Side-chain choices in a minibinder for a DUF4178 protein

The target is a DUF4178 domain-containing protein from Eubacteriales. Its site spans helices, strands and loops, and mixes acidic side chains with nonpolar ones.

Target sequence: MKYTGKWIFYSVGVMGENGELTYMSADEYINSPMMYIDETDEEAVADEIKERKQLTGSCVEVCEDGKLYVLMPVPEDITQEMIDEAVDAGEIIMRGDMFCERPMAWEERDGKLWFDTGIEGEAYGETADTWACATDEEGFFTFMTTRYVKEDK

The starting binder, a two-helix design of 63 residues: MTEVRKLWVGQDDRMMEKLEMMIEDLEEAYANGDGDPDQLQDMIEFLEQWYKLVEQKKNRVLS

Predicted structure:
């Protein structure tokens, strides 16, 4: 299938001083300045580092059953017991060694991948009701400011 | 609420705070005539949508 499979983190858009997005690779982003973070707050800095690793390690799985998963690696400070508790509570789903909160619906419309964000709005690119178009002419799957590319198989 | 969920709520709260600060900076740039006003407005609208997504994610625990 054209869209089904695993999509790998490629880049993330970071807001510049003029409101433009500058797309950074994983290494560029991890090493970029921590905007809007109090660098004297050690806990906030540690959380930002952890979140950057989660984002740059993320992927998107598009499944033939109509489900789409935005998957994150498990943070180092999350134990298996905490994972098991969250799974039992229905708060997360594990796929392999990665997790997500819940799958989204996807479908192909006019040769493009569309998915259900659960919110209405037009700032998130081409939209219809709560559905947004993820693909562009460059072949990226875009989720929020993050770009993913399909893994070669 | 599980410990994973507590950590996520904290992350979501910090993201919402960052988005608010980003929006405030862009609104100030717009008011000062700094940069391209159309580009600034487009980004403000995008950040407001992002804020709504994070807020809805945070509040799903209660539904």
């Amino acid at each position: 299938m054209k869209y089904t499979g695993k999509w790998i983190f490629y880049s993330v858009g970071v807001m510049g001083e003029n409101g433009e997005l500058t797309y950074m690779s994983a290494d560029e982003y991890i090493n970029s300045p921590m905007m809007y973070i109090d660098e004297t707050d050690e806990e906030a800095v540690a959380d930002e580092i952890k979140e950057r690793k989660q984002l740059t390690g993320s992927c998107v799985e598009v499944c033939e059953d109509g489900k789409l998963y935005v998957l994150m690696p498990v943070p180092e400070d999350i134990t298996q017991e905490m994972i098991d508790e969250a799974v039992d509570a229905g708060e997360i789903i594990m796929r392999g060694d990665m997790f997500c909160e819940r799958p989204m619906a996807w479908e192909e419309r006019d040769g493009k991948l569309w998915f259900d964000t659960g919110i209405e709005g037009e700032a998130y690119g081409e939209t219809a009701d709560t559905w947004a178009c993820a693909t562009d002419e460059e072949g990226f799957f875009t989720f929020m400011t993050t770009r993913y590319v399909k893994e070669d198989k | 609420m599980t410990e994973v969920r507590k950590l996520w709520v904290g992350q979501d709260d910090r993201m919402m705070e960052k988005l608010e600060m980003m929006i405030e900076d862009l609104e100030e740039a717009y008011a000062n005539g700094d940069g391209d006003p159309d580009q600034l407005q487009d980004m403000i609208e995008f950040l407001e949508q992002w804020y709504k997504l994070v807020e809805q994610k945070k509040n799903r625990v209660l539904s």

Every structure and binding outcome here is predicted by computer, and none is measured. Mutations are always in the binder, and each variant is built from and compared with the best design so far, initially the starting one.

What does L47K do in the second helix?

Prediction: It ranks far worse. The leucine only grazes target M15, and with lysine the binder cannot be placed reliably. Contacts do not explain so large a loss, though a charge here may disturb the binder's own nonpolar packing.

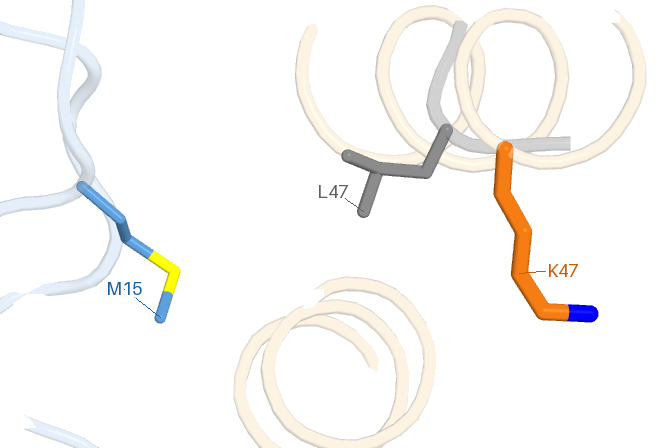
L47K beside target M15, with the old side chain in gray, the new one in orange and the target in blue. Here and below, any dashes link polar atoms that lie close in one sampled model; the text goes by what most predictions agree on, which may be fewer bonds.

What happens with M21V and M43N, one in each helix?

Prediction: The pair scores below the starting design. Valine keeps methionine's contact with target Y36. Asparagine stays against target M15 and G19 and hydrogen-bonds to the G19 backbone, but no longer reaches target L21. Either shortened side chain could be responsible.

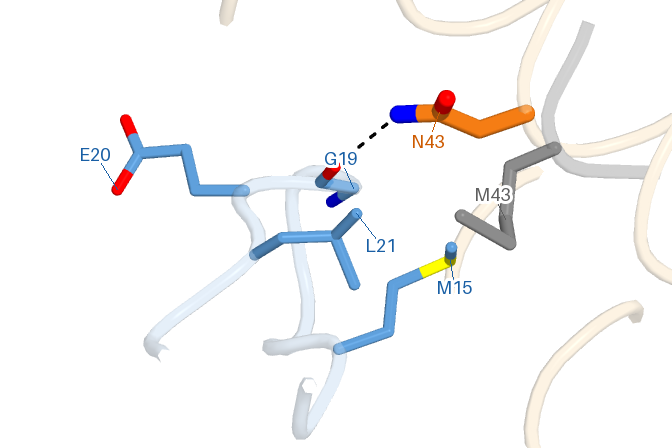
M43N with target M15, G19, E20 and L21.

How does R14E fare together with M43V?

Prediction: This variant underperforms in silico. Binder R14 lies against target D47 and forms a salt bridge with target E51, whereas glutamate puts a like charge beside E51. Valine gives up target L21. Repulsion is a plausible cause, although neither mutation is tested alone.

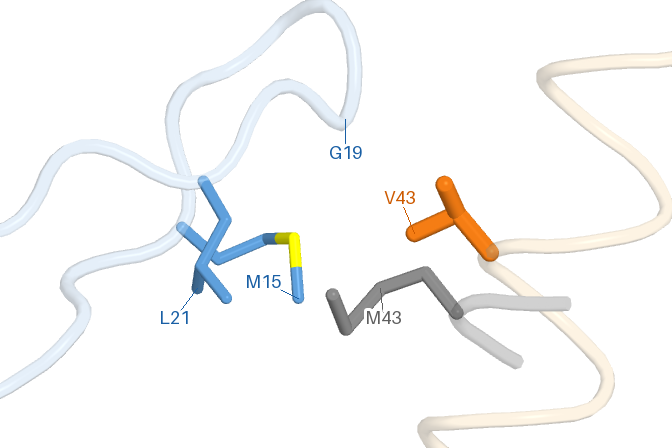
M43V with target M15, G19 and L21.

What comes of introducing aromatic rings through M22F and K57Y?

Prediction: The ranking hardly moves. Phenylalanine retains target M15 and Y36 and adds M35, while tyrosine trades a salt bridge with target E101 for contact with target I119. The effects may be small, or they may cancel.

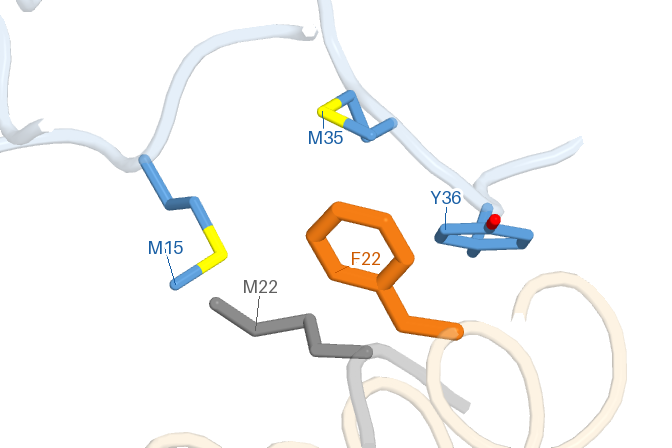
M22F among target M15, M35 and Y36.

And W8F with Q11Y, both in the first helix?

Prediction: The variant scores about level with the start. Phenylalanine touches target I92, F99 and E101 just as tryptophan does, so these contacts do not require the larger ring. Tyrosine stays against target E51 and adds a hydrogen bond to target Q54, with no net benefit for the pair.

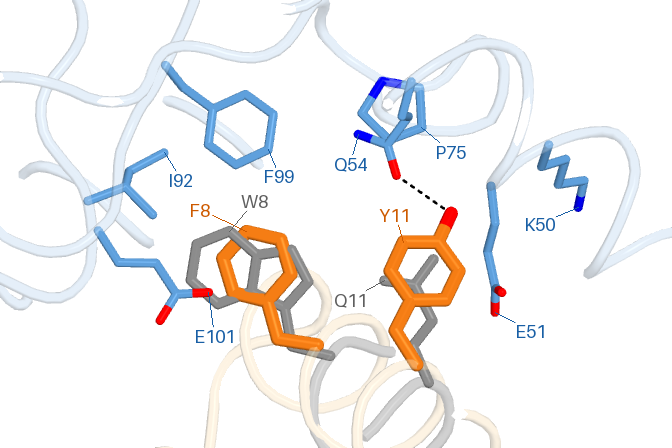
W8F and Q11Y with target residues including E51, Q54, I92, F99 and E101.

What does Q49M do in the second helix?

Prediction: It is computed to be roughly neutral. Glutamine only brushes target G121 and A123, while methionine rests against target I119 and M144. A flexible nonpolar chain suits these neighbors, but apparently adds too little to matter.

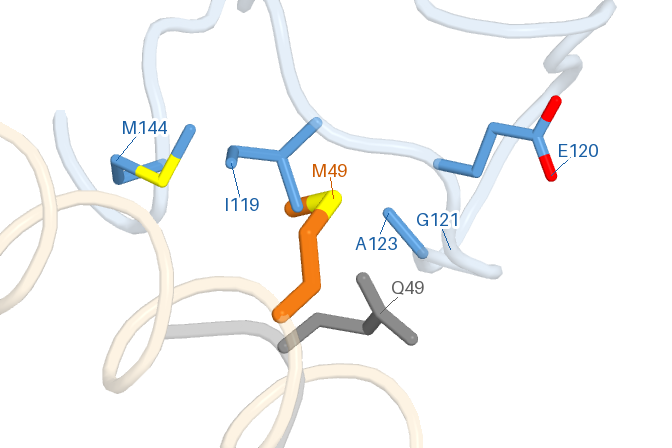
Q49M near target I119, G121, A123 and M144.

What about M1E at the amino terminus, combined with K57L?

Prediction: Expected binding is about the same. Position 1 loses a marginal contact with target E91. Leucine gives up the salt bridge to target E101 and merely skims target I119. As with K57Y, that bridge appears dispensable.

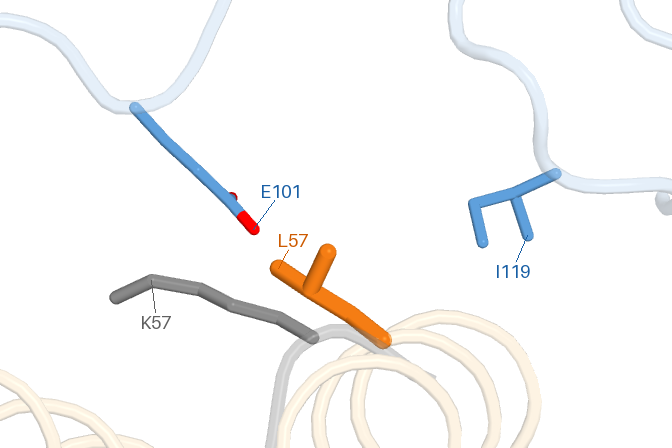
K57L with target E101 and I119.

How does the design respond to the added lysines of E3K and L40K?

Prediction: It ranks much as before. Binder position 3 still touches target M82, and position 40 target N18, perhaps because lysine's hydrocarbon stem can stand in for the old side chains. Binder R14 loses its salt bridge to target E51, suggesting that this bridge is not essential either.

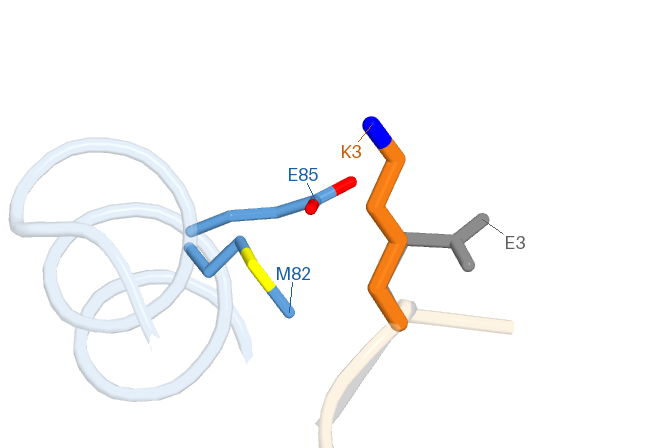
E3K beside target M82 and E85.

What does M43S do on its own?

Prediction: It scores on a par with the start. Like asparagine, serine keeps target M15 and G19, hydrogen-bonds to the G19 backbone and loses target L21. Methionine thus seems unnecessary here. That casts suspicion on M21V and R14E in the earlier pairs, though asparagine and valine may have costs of their own.

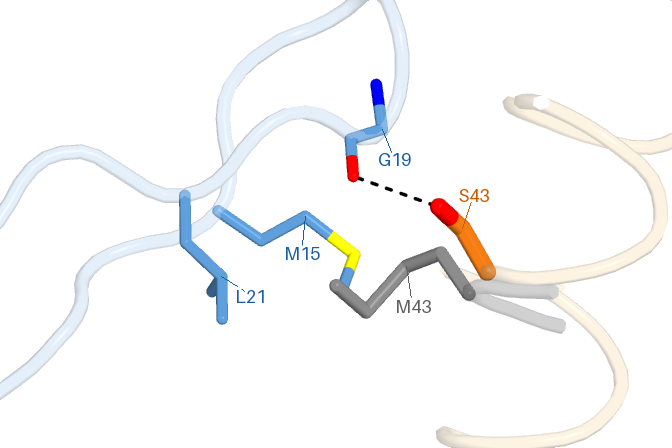
M43S with target M15, G19 and L21.

What if W50I and L53F move an aromatic ring one turn along the second helix?

Prediction: There is little change in silico. Tryptophan lies against target M144 and T145, which isoleucine scarcely reaches. Phenylalanine keeps leucine's contact with target I119 and adds T117, A123, F143 and M144. A gain at one position may offset a loss at the other.

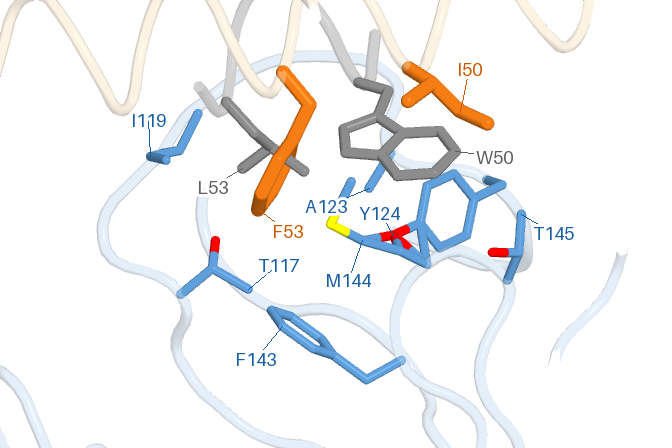
W50I and L53F with target residues including T117, I119, F143, M144 and T145.

What is the effect of T2R, just ahead of the first helix?

Prediction: The variant is expected to be a weaker binder. Threonine nestles against target E85, A86 and E91 and hydrogen-bonds to E91. Arginine makes no lasting contact despite those acids, and binder R5 also loses target E91. A compact fit seems to count for more here than opposite charge. The starting design is still the best design so far.

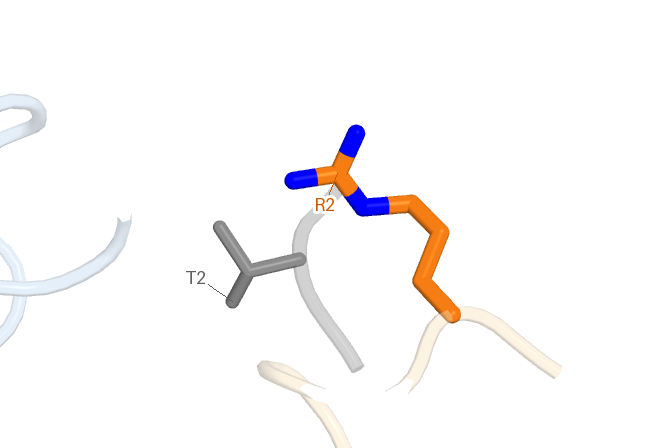
T2R, with the old binder laid onto the new pose and no target residue near enough to draw.

What happens with Q49F in the second helix?

Prediction: It ranks better and is carried forward in the best design so far. Where glutamine only skirts the target, phenylalanine settles against target T117, I119, G121, E122, A123 and M144. Since methionine makes no clear difference here, the likely advantage is a broad, rigid ring that covers more of these loops.

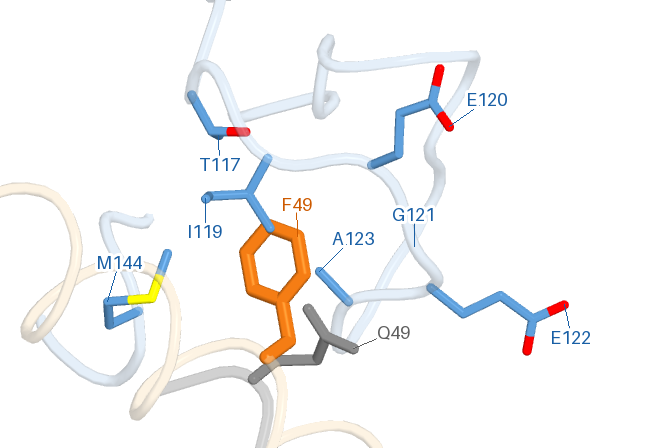
Q49F with target residues including T117, I119, G121, E122, A123 and M144.

How do W8L and, near the carboxyl terminus, L62Y fare on that background?

Prediction: The pair outperforms the Q49F design in silico, and both mutations are kept. In that design, tryptophan touches target E91, I92 and E101, whereas leucine meets target F99 and E101. Binder L62 has no consistent partner, but tyrosine lies against target G90 and E91. Binder V4 also gains target I92, and binder R60 hydrogen-bonds to the backbone of target E101. The smaller leucine may let the tail settle closer, but the credit cannot be divided between the mutations.

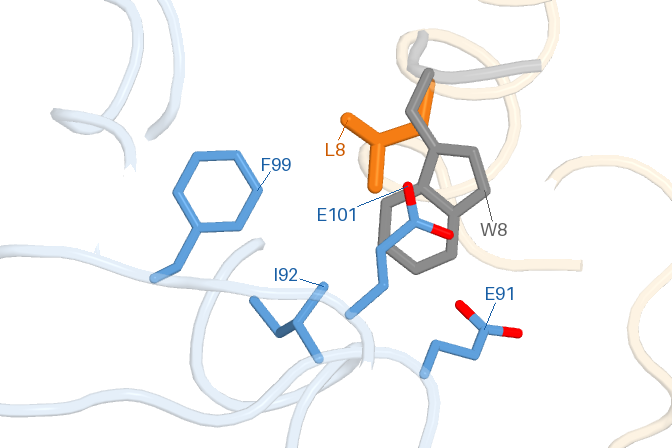
W8L with target E91, I92, F99 and E101.

What does L40M do early in the second helix?

Prediction: It ties, roughly, with the best design so far and is not kept. Methionine touches target N18, as leucine and lysine do, so this contact appears undemanding.

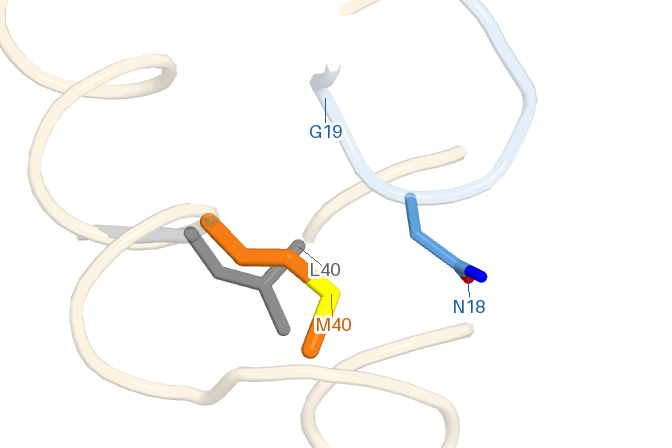
L40M beside target N18 and G19.

And K58R, at the other end of that helix?

Prediction: The ranking is essentially unchanged, and lysine stays. Neither side chain engages the target consistently, and the positive charge is preserved.

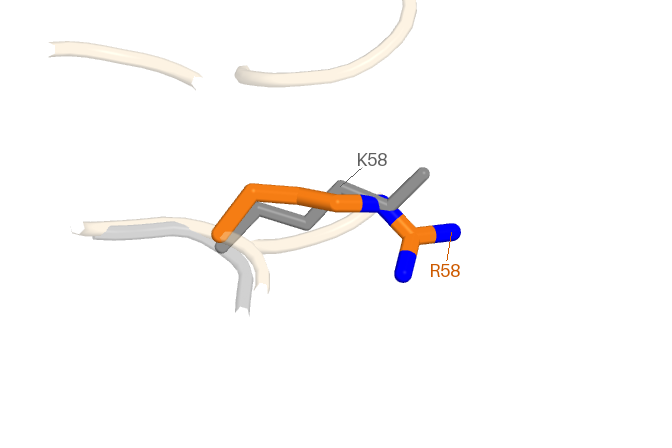
K58R, with no target residue near enough to draw.

How does L7M fare in the first helix?

Prediction: It is computed to be neither favorable nor unfavorable, so leucine remains. Methionine keeps the contact with target I78 and extends to target P75, another case of added contact without a better ranking.

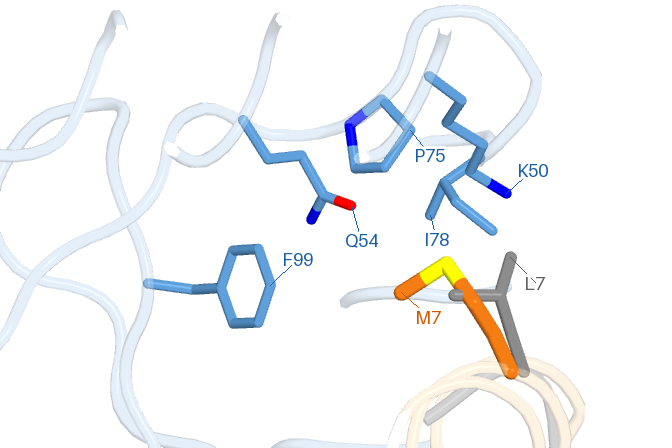
L7M with target K50, Q54, P75, I78 and F99.

The best design overall carries W8L, Q49F and L62Y, ranks far better than the start, and has a confidently predicted interface.

Its sequence: MTEVRKLLVGQDDRMMEKLEMMIEDLEEAYANGDGDPDQLQDMIEFLEFWYKLVEQKKNRVYS

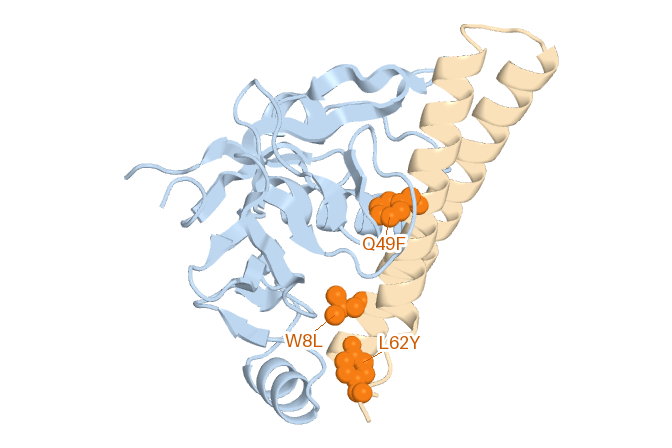
The final complex, with the target in pale blue, the binder in pale orange and side chains that differ from the start as orange spheres.

What, then, does this target want from a binder? The predictions favor an aromatic ring at binder position 49, lying against target T117, I119, A123 and M144, with binder F46 and W50 covering target M144 and T145 nearby. They favor leucine at position 8 together with tyrosine at 62, the former against target F99 and E101 and the latter against target G90 and E91. At position 2 they prefer a compact threonine, hydrogen-bonded to target E91, over arginine.

In the modelled interface, binder R14 and K18 meet the target's acidic D47, E48 and E51, while binder M21, M22 and D25 gather around target Y36. Binder positions 3, 7, 40, 57 and 58 appear tolerant of the substitutions tried, and position 43 accepts serine. The predictions argue most strongly against lysine at position 47. They also disfavor M21V with M43N, and R14E with M43V, a pair that points an acid at the target's acidic helix.